Side-chain replacements in a minibinder for a NUDIX hydrolase

The target is a NUDIX hydrolase from Actinomycetes.

Target sequence: MTEDFTATLPRKRMAAGALLTDEQGRVLLVEPTYKPSFEIPGGTVEAGESPRAAVVRELEEELGLPVRPGRLLVVDWVPPRPGRTEGLMMLFDGGLLTPAQTGRIRLPPEELRSWAWCTEQQAAERLTELLARRIGAALRARAAGVVAYLENGFAVS

Starting binder: GMTLEELEREMARLRERAAALQAQLDRLMAAGDPEAGEDIKYTYRSLRRTRKLLREAAAEYNRQAQ

Computed backbone of the complex, before any changes:
Amino acid sequence: MTEDFTATLPRKRMAAGALLTDEQGRVLLVEPTYKPSFEIPGGTVEAGESPRAAVVRELEEELGLPVRPGRLLVVDWVPPRPGRTEGLMMLFDGGLLTPAQTGRIRLPPEELRSWAWCTEQQAAERLTELLARRIGAALRARAAGVVAYLENGFAVS
Amino acid sequence: GMTLEELEREMARLRERAAALQAQLDRLMAAGDPEAGEDIKYTYRSLRRTRKLLREAAAEYNRQAQ
């Protein structure tokens, strides 16, 4: 029964989301019902699920859209705090959404109140500071053609 | 399928988990930590999923006990 040595190794939580933009470079954010700040579309990576697959599932669940994300833009290690374990949070390039696609958005009303196109400044006003740093890093990583590694939302290289 | 006894044990386990998740959500909300947003989201979704599973188990229990 002891079978799998790797099951005893330390673990980190994983979450994955998508940077979705319009032609003006605004980012798509969602407004949860259960807390005051906005969020980047995405969520927890489940057991047996890759981070990219989690983005596909979450965009279908949260927006009702069959988006296939492109390349990875950000990996952000979020340090542990009292009452919260460490995690690896990832953002993938979700690409440009057309007006036809946004016209088909369907939000799950128990979880999401609204969605909005936000400039980077508007995002900084609506997101927590950590998420705002992550979004900003994702936009710059996409423009530069790189992957940004962050710790607590800060670049370390 | 699960027997009635297995369903009772599953429902008890799900109730304990839902209570623990609700308590955690309450603590996160009361703390007011601006960096806890992903934790709140995860906890809220876990609670909703656990309650859904509990409702499904209860419905199956009632169907078999009828």
């Amino acid at each position: 029964m002891t079978e799998d040595f790797t099951a005893t190794l330390p673990r980190k939580r994983m979450a994955a989301g998508a940077l979705l933009t319009d032609e003006q470079g605004r980012v798509l954010l969602v407004e949860p019902t259960y807390k005051p700040s906005f969020e980047i579309p995405g969520g927890t990576v489940e057991a047996g699920e890759s981070p990219r697959a989690a983005v596909v599932r979450e965009l279908e669940e949260e927006l009702g859209l069959p988006v296939r994300p492109g390349r990875l833009l950000v990996v952000d290690w979020v340090p542990p705090r009292p009452g919260r374990t460490e995690g690896l949070m990832m953002l993938f390039d979700g690409g440009l959404l057309t007006p036809a696609q946004t016209g088909r958005i369907r939000l799950p009303p128990e979880e999401l109140r609204s969605w909005a196109w936000c400039t980077e400044q508007q995002a900084a006003e609506r997101l927590t500071e950590l998420l705002a740093r992550r979004i900003g890093a994702a936009l710059r990583a996409r423009a530069a053609g790189v992957v940004a590694y962050l710790e607590n939302g800060f670049a370390v290289s | 399928g699960m027997t009635l006894e297995e369903l009772e044990r599953e429902m008890a386990r799900l109730r304990e988990r839902a209570a623990a998740l609700q308590a955690q959500l309450d603590r996160l909300m009361a703390a007011g930590d601006p960096e806890a947003g992903e934790d709140i989201k995860y906890t809220y979704r876990s609670l909703r999923r656990t309650r859904k599973l509990l409702r499904e188990a209860a419905a199956e229990y009632n169907r078999q006990a009828q």

All structures and outcomes here are predictions, with no measured affinities behind them.

What happens when the binder's second helix takes G37K and D39W? The design ranks worse, and the start remains the parent. Binder G37 grazes target K35 and E39, while D39 forms salt bridges with target R13 and R84. Added bulk or lost charge could be responsible, but the variant cannot be placed reliably enough to tell.

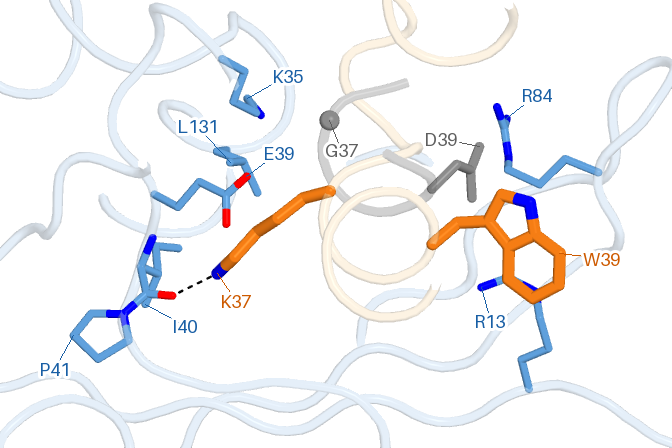
G37K and D39W near target R13, K35, E39 and R84, with old side chains gray, new ones orange and target residues blue. Each close-up shows one of several predicted models, with close polar atoms joined by dashes; the text follows the consensus of the predictions, so the two can differ.

How do M29W and Y44I fare together? Predicted binding is reduced, and both are dropped. M29, on the binder's first helix, only brushes target Y34, whereas Y44 lies against target Y34 and E111 and hydrogen-bonds to the E110 backbone. Isoleucine cannot make that bond, though the variant's uncertain placement leaves the cause open.

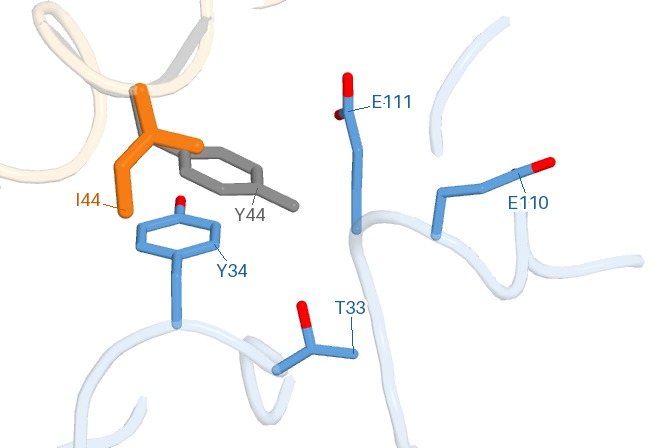
Y44I laid onto the parent's pose, beside target Y34, E110 and E111.

What about E38K with Y44V? Predicted binding is essentially unchanged, so the parent stays. Binder E38 has no stable partner, while lysine reaches target A15, G43 and the I40 backbone and pairs with E39. Valine gives up the tyrosine's contacts, so a gain and a loss may cancel.

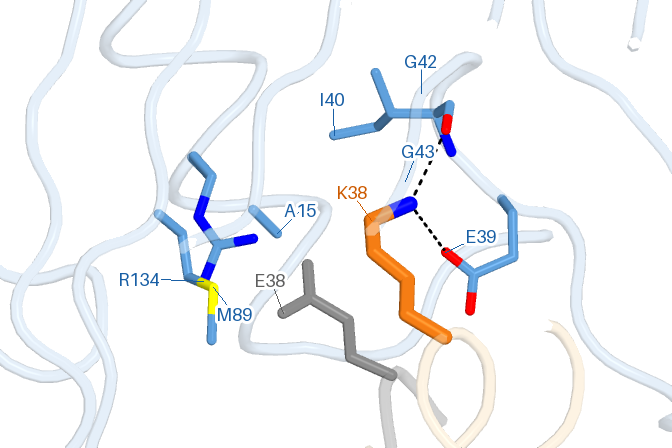
E38K among target A15, E39, I40 and G43.

Does R48V make a difference? The design ranks about the same and is not kept. Valine still touches target E110 but loses the salt bridge to E111, suggesting that this charge pair is dispensable.

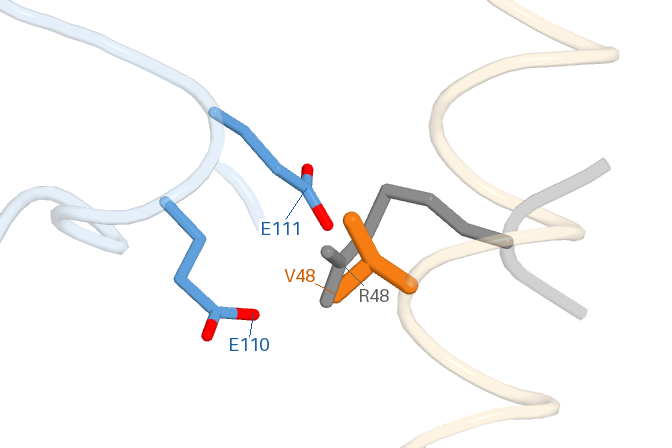
R48V beside target E110 and E111.

What follows from D39E and K41Q? The pair is computed to be unfavorable and is set aside. Glutamate lengthens the acid facing target R13 and R84, and glutamine removes the charge that pairs with target E62. With no dependable model of the complex, neither can be singled out.

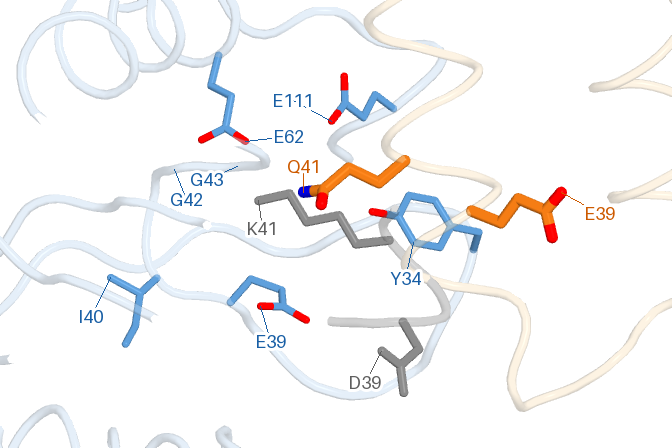
K41Q and D39E, with target Y34, E39, G42 and E62.

And K41F alone? The modelled interaction gets much stronger, and this design becomes the parent. Lysine contacts target Y34, the G42 backbone and E62; phenylalanine instead rests against P32, E39 and G42. The ring probably suits the nonpolar parts of these residues and avoids the cost of burying a charge. Elsewhere, binder R17, E38 and Y42 gain contacts with target E46, E39 and A15 respectively, while contacts with target E110 are lost.

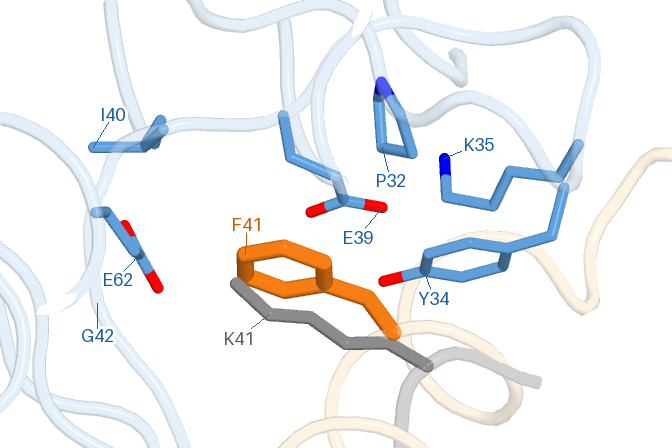
K41F among target P32, Y34, E39, G42 and E62.

How does this parent respond to R45K and R48A? Its rank hardly moves, and neither is adopted. Binder R45 pairs with target E58, E61, E62 and E111, while lysine keeps only E58 and E62. Alanine gives up the bridges from position 48 to target E61 and E111. New contacts from binder E35 to target E129 and L130 may compensate.

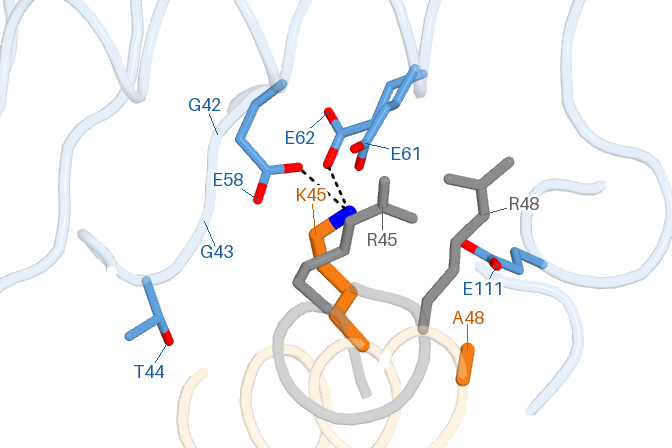
R45K and R48A facing target E58, E61, E62 and E111.

What if R48V comes with L25F? Predicted binding is improved, and both are carried forward. On the binder's first helix, L25 makes no lasting contact, but phenylalanine reaches target Y34. Valine stays against target E111 without the arginine's salt bridges. The new aromatic contact is a plausible cause, since R48V alone is neutral, although that comparison uses an earlier parent.

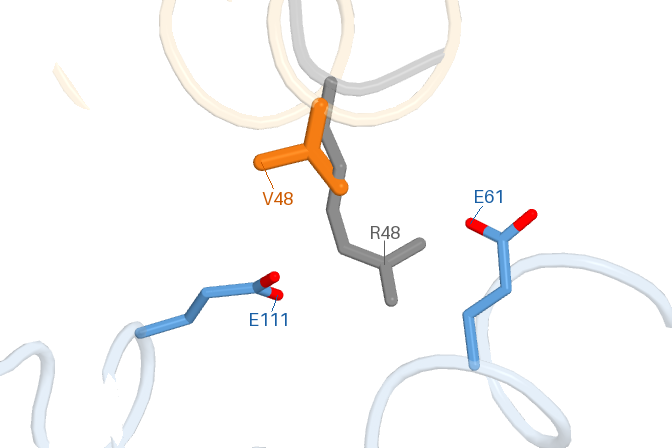
R48V beside target E61 and E111.

Where does E38V rank? It ranks worse, so glutamate stays. In this parent, binder E38 forms a salt bridge with target R134, touches L131 and makes a backbone hydrogen bond to E39. Valine preserves the latter two, which points to the missing charge pair.

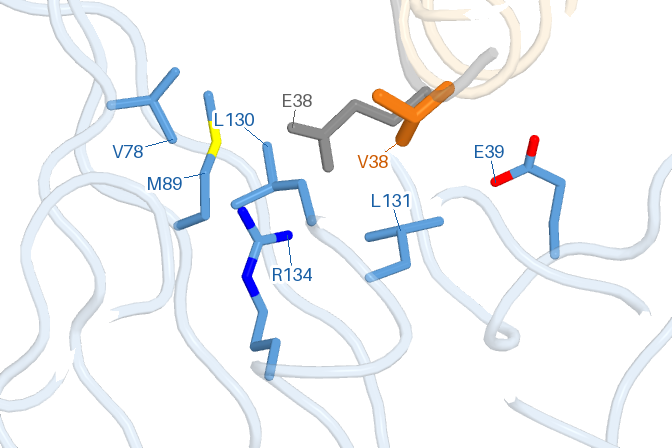
E38V near target E39, L131 and R134.

What does the larger E38W do? The modelled interaction gets weaker, and the parent stands. Tryptophan spreads over target V78, R84, M89, L130 and L131 but cannot form the bridge to R134. Binder Y42, R45 and S46 also lose contacts with target T44, G43 and E46. The extra packing apparently does not repay these losses.

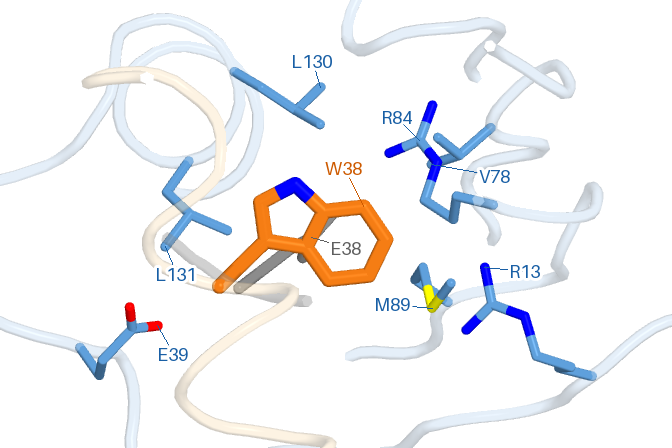
E38W among target V78, R84, M89, L130 and L131.

What is the effect of F41R? Predicted binding is greatly reduced, and phenylalanine is retained. Arginine pairs with target E39 and E62 and bonds to the I40 and G42 backbones, but leaves P32, while binder E38 loses its hold on target E39 and L131. As with lysine here, the polar bonds may not cover the cost of stripping water from a charge.

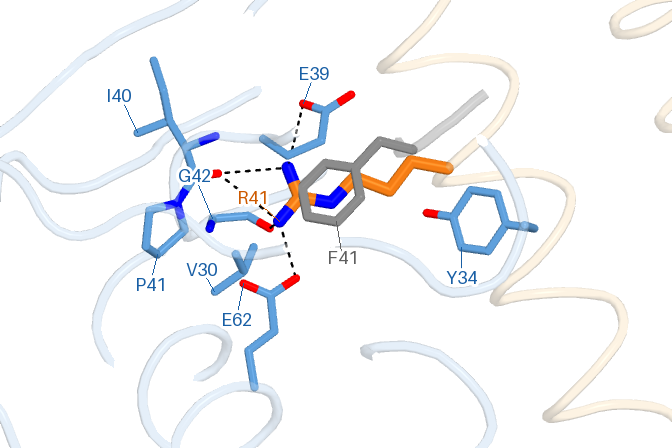
F41R with target E39, I40, G42 and E62.

How much does R45I matter? Predicted binding stays about level, and the parent is kept. Isoleucine touches only target E111, surrendering all the arginine's salt bridges. Binder F41 gains contacts with target Y34 and L112, but others disappear, and the contacts do not readily explain the tolerance.

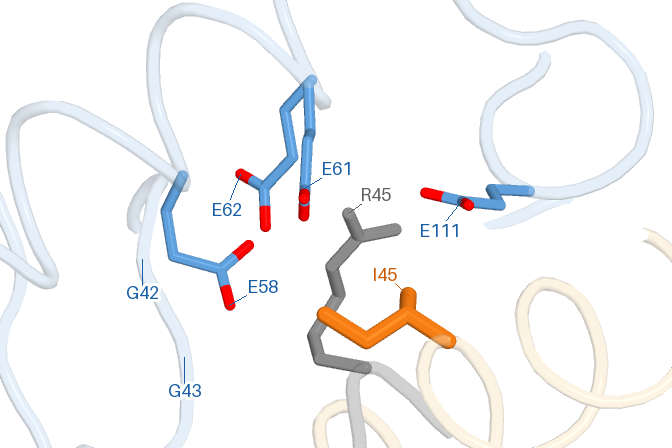
R45I facing target E58, E61, E62 and E111.

What comes of combining E38Y and R45K? The combination is computed to be strongly unfavorable and is discarded. Tyrosine trades the bridge to target R134 for a broader contact with V78, M89, L130 and L131. Lysine keeps bridges to target E58, E62 and E111 but loses E61. Earlier trials cast more suspicion on E38Y, though it is not tested alone.

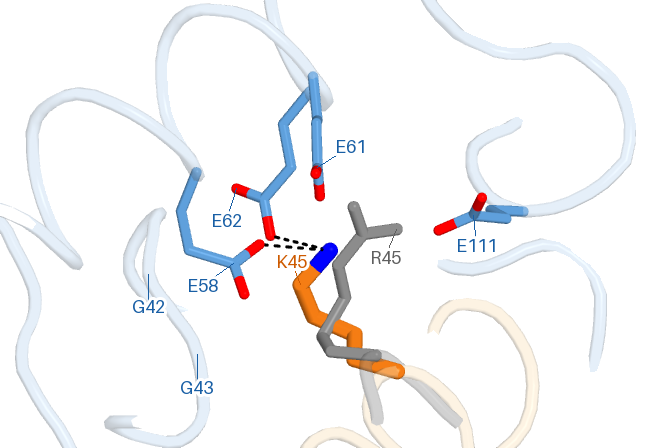
R45K near target G43, E58, E62 and E111.

And E38W together with F41Y? This design ranks far worse and is not kept. Tryptophan again lacks the bridge to target R134. Tyrosine retains target P32 and E39 and adds a hydrogen bond to E62, but binder Y42 loses target T44 and M89. The drop exceeds that for E38W alone, suggesting that the added hydroxyl fits poorly, at least alongside tryptophan.

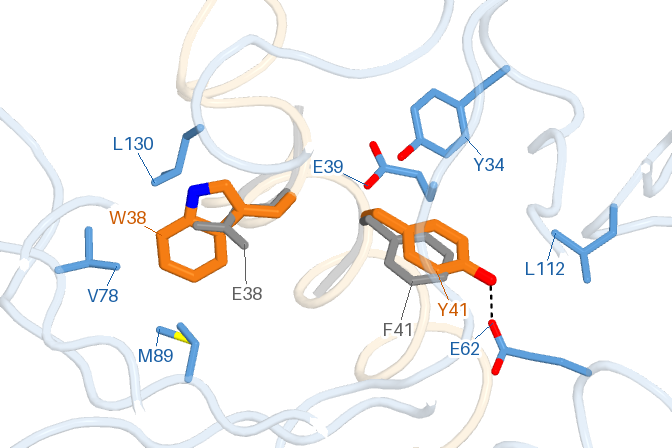
F41Y and E38W with target Y34, E39, E62, M89 and L112.

What do M29K and Y42L bring? The modelled interaction gets stronger, making this the new parent. Lysine turns a glancing contact with target Y34 into a hydrogen bond to its backbone. Leucine keeps the tyrosine's contacts with target A15, G43, T44 and M89, so a ring seems unnecessary there. Binder D39 also gains a bridge to target R81, and F41 exchanges target P32 for G42. The credit cannot be divided between the replacements.

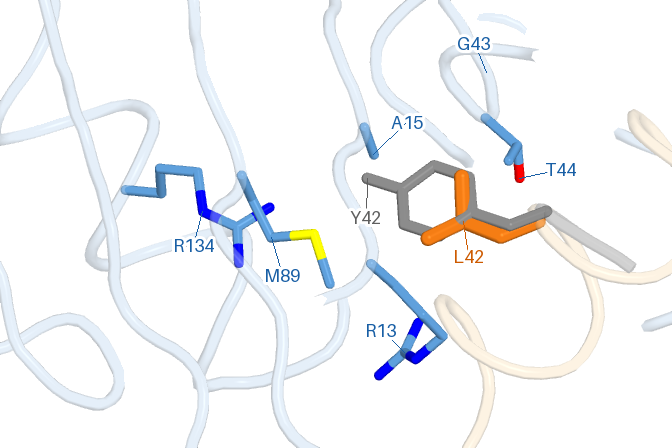
Y42L among target A15, G43, T44 and M89.

How do adjacent tryptophans, E38W and D39W, perform? Predicted binding is sharply reduced, and both acids stay. Binder W38 touches target L131, and W39 covers target R13, V78, R84 and M89, but the bridges to R81, R84 and R134 vanish. This arginine-rich surface appears to prefer complementary charge to bulk.

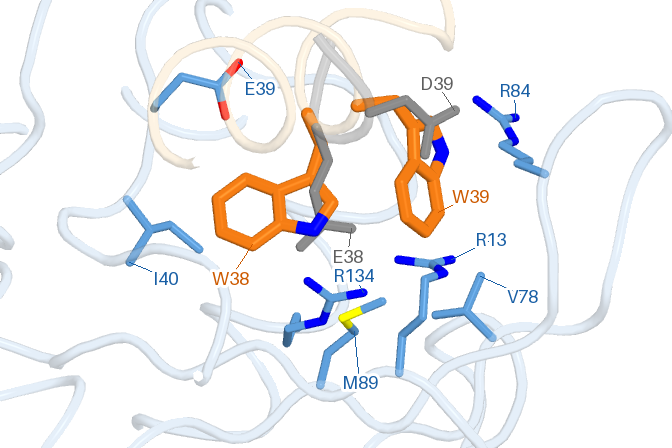
E38W and D39W near target R13, R84, M89 and R134.

What changes with R17N and R49L? Predicted binding is much the same, and neither is taken up. Asparagine loses the bridge to target E46. Leucine still lies against target E46 and R57, shedding both an attraction to E61 and a likely repulsion from R57, which may offset each other.

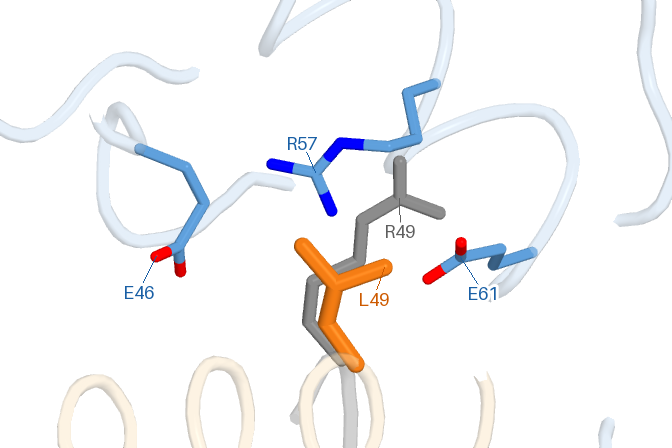
R49L beside target E46, R57 and E61.

Does S46H alter the ranking? It is computed to be roughly neutral, so serine remains. Serine hydrogen-bonds to target T44 and E46; histidine leans on both and bonds only to E46. Contacts lost by binder R17, K29 and E38 may balance the added packing.

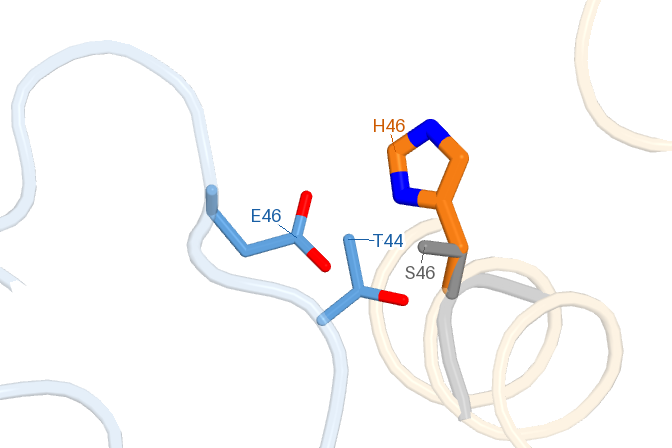
S46H beside target T44 and E46.

The best design overall carries L25F, M29K, K41F, Y42L and R48V, and it ranks far better than the start, with a confidently predicted interface.

Final binder: GMTLEELEREMARLRERAAALQAQFDRLKAAGDPEAGEDIFLTYRSLVRTRKLLREAAAEYNRQAQ

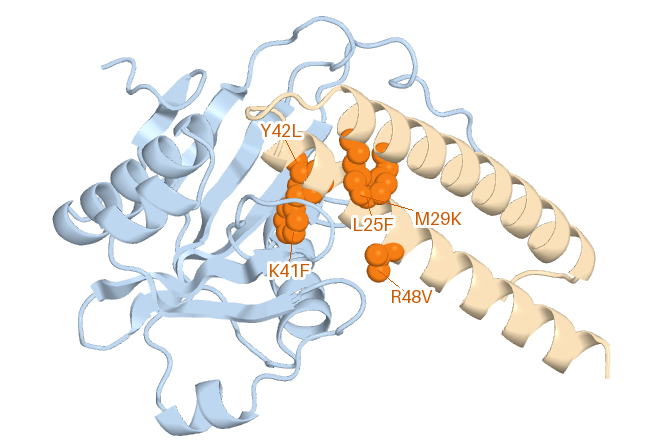
The final complex, with the target pale blue, the binder pale orange and side chains that differ from the start as orange spheres.

What, then, does this target want from a binder? The predictions most clearly favor phenylalanine at binder position 41, against target E39 and G42, over lysine or arginine, despite the nearby acids. They also favor glutamate at 38 and aspartate at 39, facing target R134, R81 and R84. Leucine at 42 suffices to cover target A15, G43 and M89. Binder F25, K29, I40 and Y44 gather around target Y34, although support for that arrangement comes only from paired replacements.

The binder's positive charges at 45, 48 and 49 appear optional, since aliphatic side chains rank similarly. The predictions argue against a positive charge, and possibly a hydroxyl, at 41, and against trading the acids at 38 and 39 for hydrophobic or aromatic side chains, even ones that touch more of the target.